The target is ribosomal RNA small subunit methyltransferase D from Alphaproteobacteria.

Target sequence: MQLRITGGYLKGKKIIHRKNISVRPTSSKVRQSIFNRIINNHILNTPLSESHFRFTDIFSGSGIIGFEALSRNFKTVNIFENSEVLINSIYKNACKLKIQDRMTLFCTDARLPPKAKEISDIIYIDPPYNAEISIPTILAFEKRGWISENTIIFVETSIKEDLIIPGSYNYIDSRNYGITKISTIKKV

Starting nanobody, numbered sequentially along the chain: QVQLQESGGGLVQAGGSLRLSCAKSGRTFSSYQMGWFRQAPGKEREFVAAISYDGDSTNYADSVKGRFTILRDKGMNTAYLQMNSLEPEDTAVYYCAAGWGNPRDEESYRFWGQGTQVTVSS

The two are predicted to dock like this:
Amino acid sequence: MQLRITGGYLKGKKIIHRKNISVRPTSSKVRQSIFNRIINNHILNTPLSESHFRFTDIFSGSGIIGFEALSRNFKTVNIFENSEVLINSIYKNACKLKIQDRMTLFCTDARLPPKAKEISDIIYIDPPYNAEISIPTILAFEKRGWISENTIIFVETSIKEDLIIPGSYNYIDSRNYGITKISTIKKV
Amino acid sequence: QVQLQESGGGLVQAGGSLRLSCAKSGRTFSSYQMGWFRQAPGKEREFVAAISYDGDSTNYADSVKGRFTILRDKGMNTAYLQMNSLEPEDTAVYYCAAGWGNPRDEESYRFWGQGTQVTVSS
């Protein structure tokens, strides 16, 4: 199965993703919309060209969200994926595209993240089952130093799911894309 | 589980050469990048060199560029560090590592050897 990068300097480049019934890649429409919002709506305080923004892709699966971020000039990307098979696939795709120097691959359970070396500016989270895993994972990342008041968090869920966030986070908005909902939250 | 075994360390005069070897065992070939790090007494461990799983990409610390060469044998699960024009400042314990991602970051390496001592005398 091939996925195509939708924008940036790697637009049209392919990544090869092993088929897995339990892994559903984020659609190209959703990917384009998220990154258009980041870039065009000034969700970050400064332009990407003037800053060294860091992107973290939690429960990454194919890695396609992280590749989209690198193509659009995020300085670095952190990838969290527990499957060694998927991590190895992401690494090989990154080598083919010659961008492995800008990725850190964490082959670990994202619910138990390591202590962060650096704050993430953008976090994207799409757990394999439902939003009930997302909030505990976000709180674990906060406790381990990945999240600041400036971090913007995108949570992918089904439109059937209600995302109940803690009072320490603001619910900024959400958008529906067919059966998929993307919610944006930020630490108070 | 992947295991790494370094060899080839020792004592050498300044200007001399050594070749370090790192044998990877336990699992299958070629999905891991291989790297070398070193730690001098009282200092933090630092990146030295790395080579991608397919051998097509290499990375070197500025302090060793032009003097050290990283190589790997396809299908033998072995990486080598050829160290030429050695200086006393190269004295350290050298660690082999295997992993994925940014070759310069220790966090990219999942598996580590126990280290081999390299001592460069003046």

All structures and outcomes here are computed from predicted binding interfaces, and none is measured.

The starting nanobody is our template, and the first design changes its CDR3. Once W100F is made, the binder is predicted to grip the target more loosely than the template does. W100 lies against the target's helical residues E84, I87 and Y91 and reaches across to its strand residues L105 and C107. Phenylalanine is still aromatic, but the model can no longer place the binder reliably. Probably the smaller ring cannot span helix and strand as the indole does, and W100 stays.

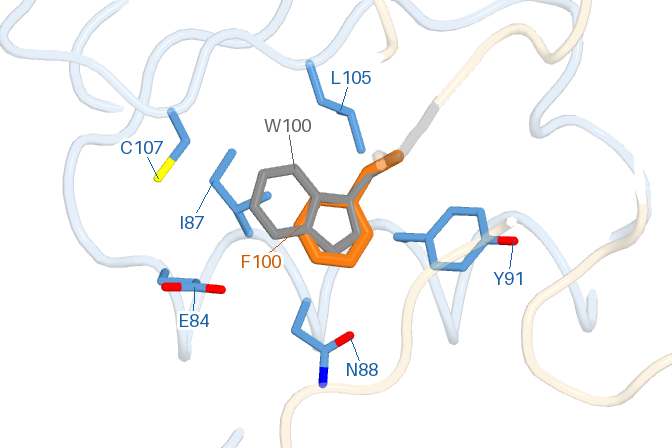
W100F beside target E84, I87, Y91, L105 and C107, with the old side chain gray, the new one orange and the target's residues blue. In every panel, a dashed line is a polar contact in that particular model; the description keeps to bonds found in a majority of the models.

Under N102L, also in CDR3, the predicted affinity falls sharply. The backbone of N102 hydrogen-bonds to the backbone of target Q100 and M103, and the residue also rests on target D101 and bonds to its main chain. With leucine, no dependable binding mode emerges. A branched hydrocarbon seems a poor neighbour for these polar backbone groups, so the template keeps its asparagine.

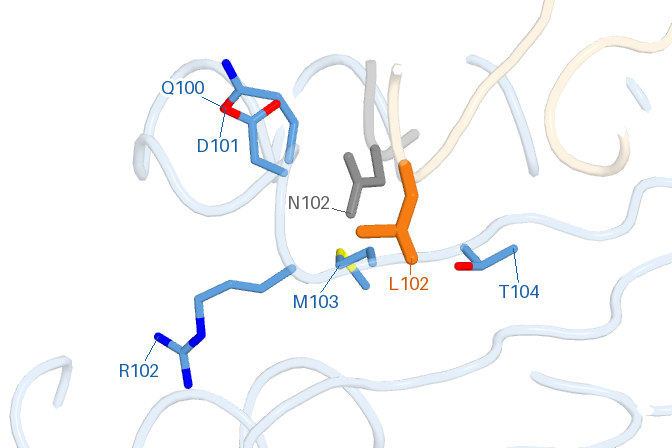
N102L alongside the target segment from Q100 to T104.

Applied together to the template, Y53F in CDR2 and S108A in CDR3 disfavor binding in the model. Y53 leans on target Y91, K92 and C95 and makes a backbone hydrogen bond to Y91, whereas S108 only grazes target M103 and T104. Each substitution removes just a hydroxyl, yet the docking becomes uncertain. The contacts don't explain why, and neither change can be singled out. Both are dropped.

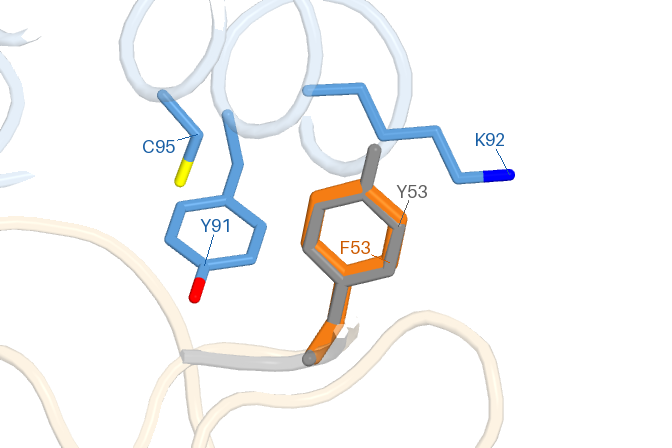
Y53F against target Y91, K92 and C95.

Once S52L is made in CDR2, the binder is expected to hold the target far more loosely than the template does. The small serine just brushes target Y91 and C95, and the leucine variant has no well-defined position on the target. A light contact need not mean spare room: leucine may simply be too large to sit this close to the helix.

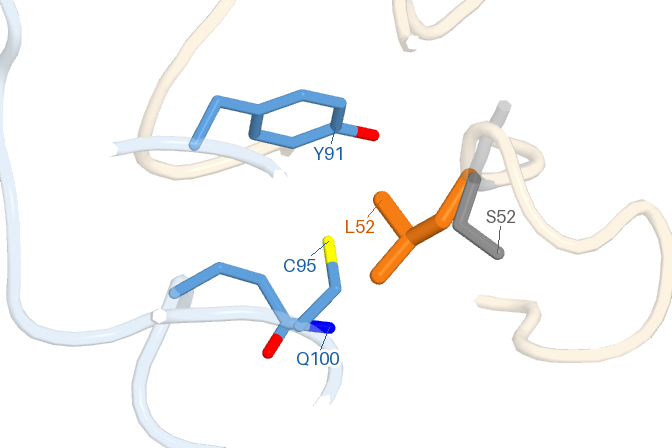
S52L overlaid on the template's pose, near target Y91, C95 and Q100.

Under Y32R, in CDR1, the computed affinity drops a long way. Y32 hydrogen-bonds to target E84 on the helix. Arginine could in principle form a salt bridge with that glutamate, but the prediction yields no trustworthy complex. The rigid ring may present its hydroxyl in a way that a flexible, charged chain cannot copy. The template is unchanged.

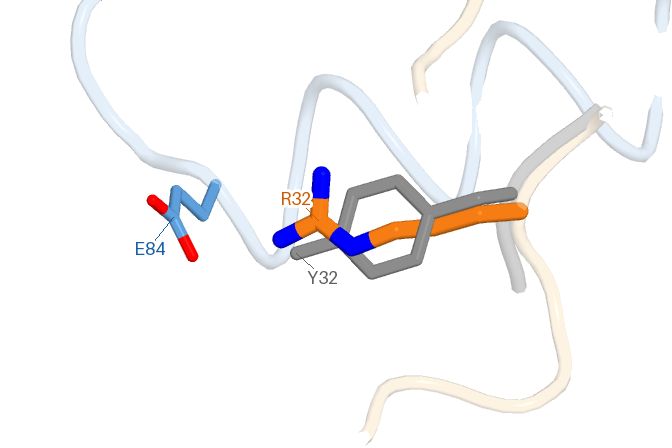
Y32R next to target E84.

Applied to the template, N102G is predicted to disfavor binding. Glycine preserves the backbone pairing with target Q100 and M103, but gives up both the packing on target D101 and the hydrogen bond to its main chain. The penalty is milder than with leucine, which suggests that the pairing tolerates a missing side chain better than an ill-fitting one. Asparagine adds contacts of its own, and it remains.

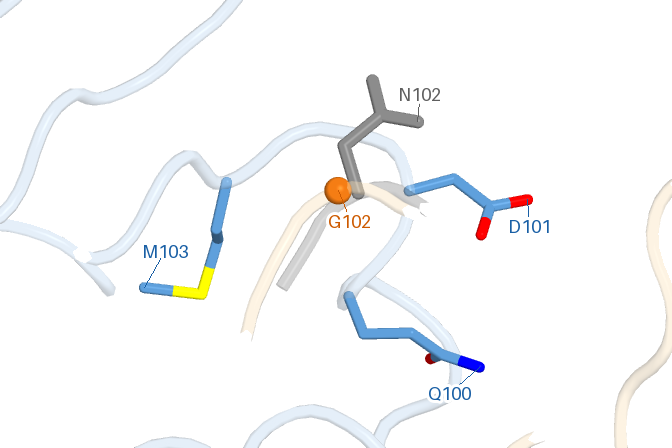
N102G with target Q100, D101 and M103.

With S57I in CDR2, the modelled grip is much looser than the template's. S57 hydrogen-bonds to target Q100, something an isoleucine side chain cannot do, and the variant fails to settle into a clear orientation. The lost bond may matter, but so may the arrival of branched, nonpolar bulk beside a polar residue. Serine is retained.

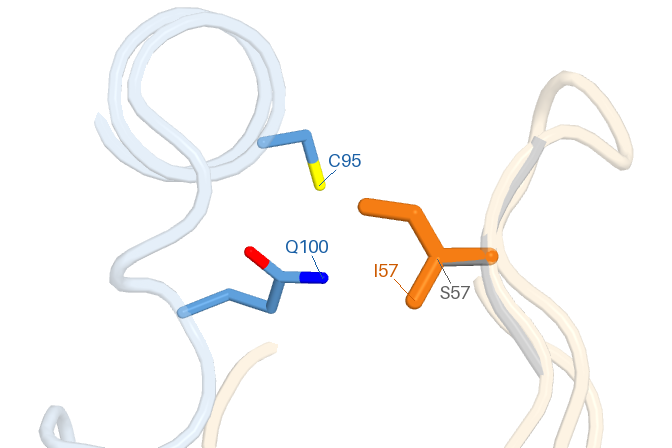
S57I superimposed on the template's pose, with target C95 and Q100.

Under Y53N, the predicted affinity moves steeply downward. The broad ring that covers target Y91, K92 and C95 gives way to a short amide, and the binder's placement is no longer credible. Asparagine still has a backbone to bond with, so the likelier cause is the loss of packing along the helix. That would fit the smaller setback in the design carrying Y53F, which retains a ring.

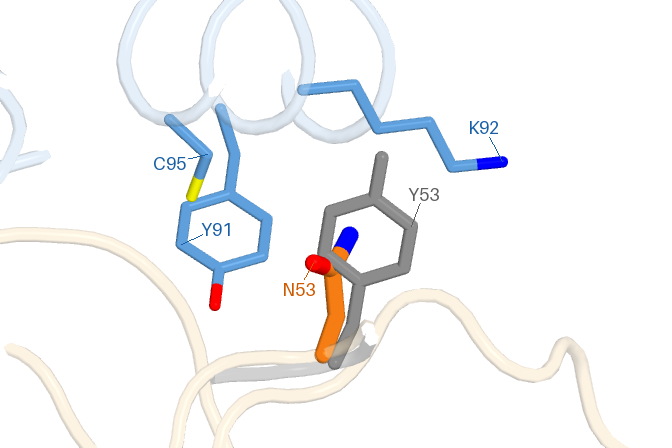
Y53N laid onto the template's pose, beside target Y91, K92 and C95.

Applied to the template, G101Q in CDR3 strongly disfavors predicted binding. G101 sits between the binder's W100 and N102, in glancing contact with target Y91, Q100, M103 and L105. With glutamine, the model finds no convincing arrangement. Glycine probably lets the loop pass close to the target, or take a shape that a side chain would disturb, and it stays.

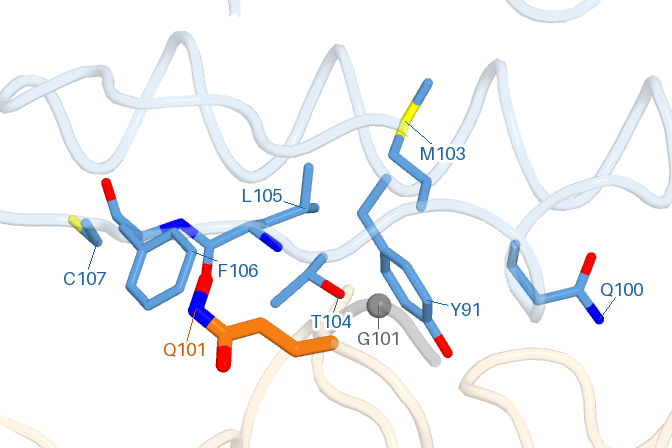
G101Q among target Y91, Q100 and the strand from M103 to C107.

Once Q33D in CDR1 and S108G in CDR3 are made, the binder is predicted to grip far more loosely than the template. Q33 rests against target Y91, while S108 skims target M103 and T104; the variant's complex is too uncertain to read new contacts from. A shorter, charged side chain may suit the aromatic ring poorly, and glycine may loosen the loop, but the effects cannot be separated. The starting sequence is still the template.

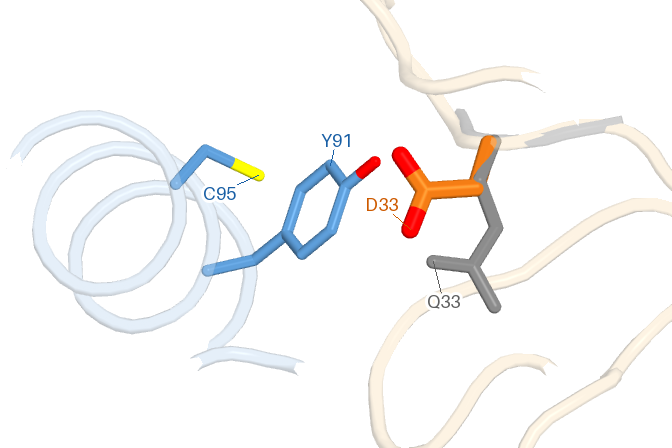
Q33D placed on the template's pose, near target Y91 and C95.

Under S52T in CDR2 and E106D in CDR3, the computed affinity moves upward. T52 now packs against target C95, which serine only brushed. D106 forms a salt bridge with target K117, where the longer glutamate had no lasting partner. Threonine's extra methyl plausibly fills a space too small for leucine, although the gain cannot be assigned to either substitution alone. The binder's S57 loses its hydrogen bond to target Q100, hinting that S57I suffers more from bulk than from losing that bond. This design becomes the template.

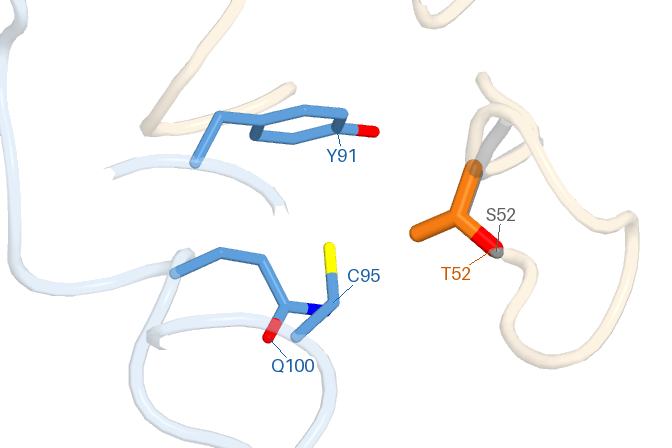
S52T with target Y91, C95 and Q100.

Applied to this new template, N59A in CDR2 and N102G in CDR3 disfavor binding in the prediction. N59 has a faint contact with target D101, and alanine has no steady one. G102 again keeps the backbone pairing with target Q100 and M103 while letting go of D101. Elsewhere, binder S31 comes to rest on target K92, and binder D105 loses a salt bridge to target K117. Since N102G alone is unfavorable in the earlier template, it probably contributes here, with the share of N59A unknown. Neither is kept.

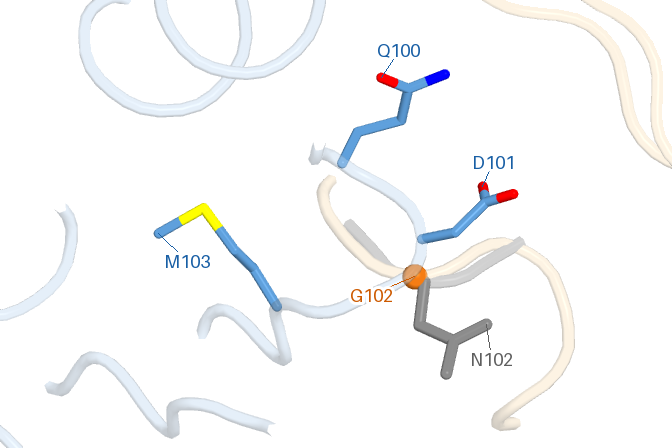
N102G, in the design also carrying N59A, beside target Q100, D101 and M103.

Once D105N is made in CDR3, the binder is expected to grip the target more tightly than the template does. The residue trades its salt bridge with target K117 for a hydrogen bond to target T104 on the strand. With binder D106 already paired to that lysine, a neighbouring negative charge may be redundant, and a neutral amide that both donates and accepts hydrogen bonds may fit better. D105N joins the template.

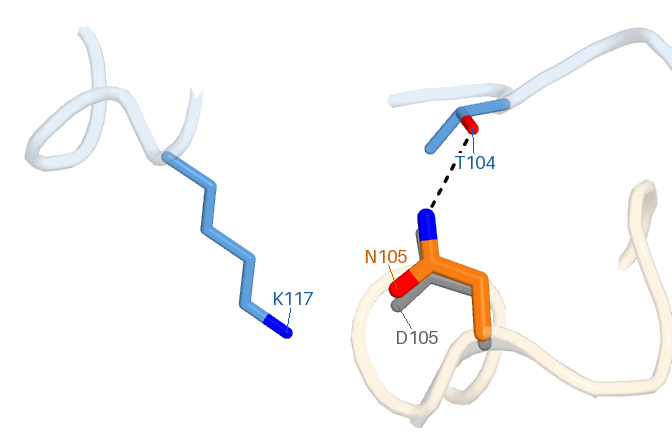
D105N with target T104 and K117.

Under E107Y, further along CDR3, the predicted affinity rises. Glutamate already lies against target F106 and K117. Tyrosine keeps those contacts, adds packing on target P114 and hydrogen-bonds to the backbone of target K115. An aromatic ring with a polar tip seems well matched to a patch of phenylalanine, proline and accessible main chain. The gain comes even though binder N102 loses its hydrogen bond to the backbone of target D101, and E107Y is carried forward.

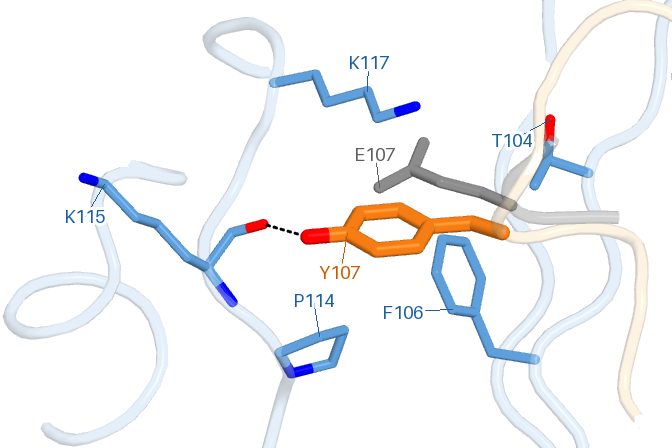
E107Y among target T104, F106, P114, K115 and K117.

Applied to the template, S31T in CDR1 is roughly binding-neutral in the model. Serine makes only passing contact with target N88, Y91 and K92, whereas threonine hydrogen-bonds to N88 and packs against K92. The added contacts bring no clear advantage, for reasons the structure doesn't reveal, so S31 stays.

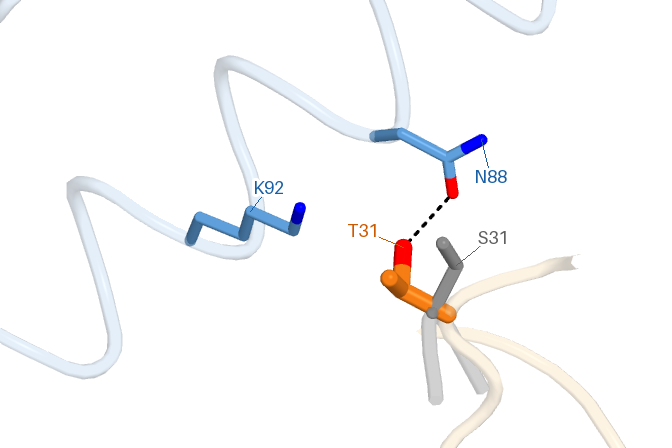
S31T next to target N88 and K92.

The best design overall carries S52T, D105N, E106D and E107Y. It is predicted to bind far better than the starting nanobody, and its interface is modelled with confidence.

Final sequence: QVQLQESGGGLVQAGGSLRLSCAKSGRTFSSYQMGWFRQAPGKEREFVAAITYDGDSTNYADSVKGRFTILRDKGMNTAYLQMNSLEPEDTAVYYCAAGWGNPRNDYSYRFWGQGTQVTVSS

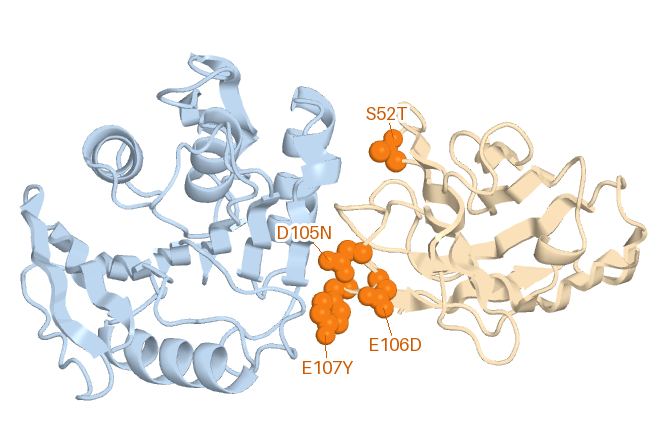
The whole final complex, with the target pale blue, the binder pale orange and the side chains that differ from the start as orange spheres.

For this target, the predictions favor large aromatics against the helix: binder W100 bridging target I87 and Y91 to L105 and C107, Y53 covering target Y91, K92 and C95, and Y32 hydrogen-bonding to target E84. Around them in the final model, binder Q33 rests on target Y91, R110 forms a salt bridge with target E84, and N59 and P103 meet target D101. CDR3 does best with glycine at 101 and asparagine at 102, whose backbone pairs with target Q100 and M103.

The predicted gains lie mostly further along CDR3, with a neutral amide at 105 for target T104 and a tyrosine at 107 for target F106, P114 and K115. A short acid at 106 for target K117 and a threonine at 52 for target C95 are favored as a pair. The predictions argue against shrinking the binder's aromatics at 53 and 100, swapping Y32 for arginine, replacing N102 with leucine or glycine, and putting bulky side chains at 52, 57 or 101.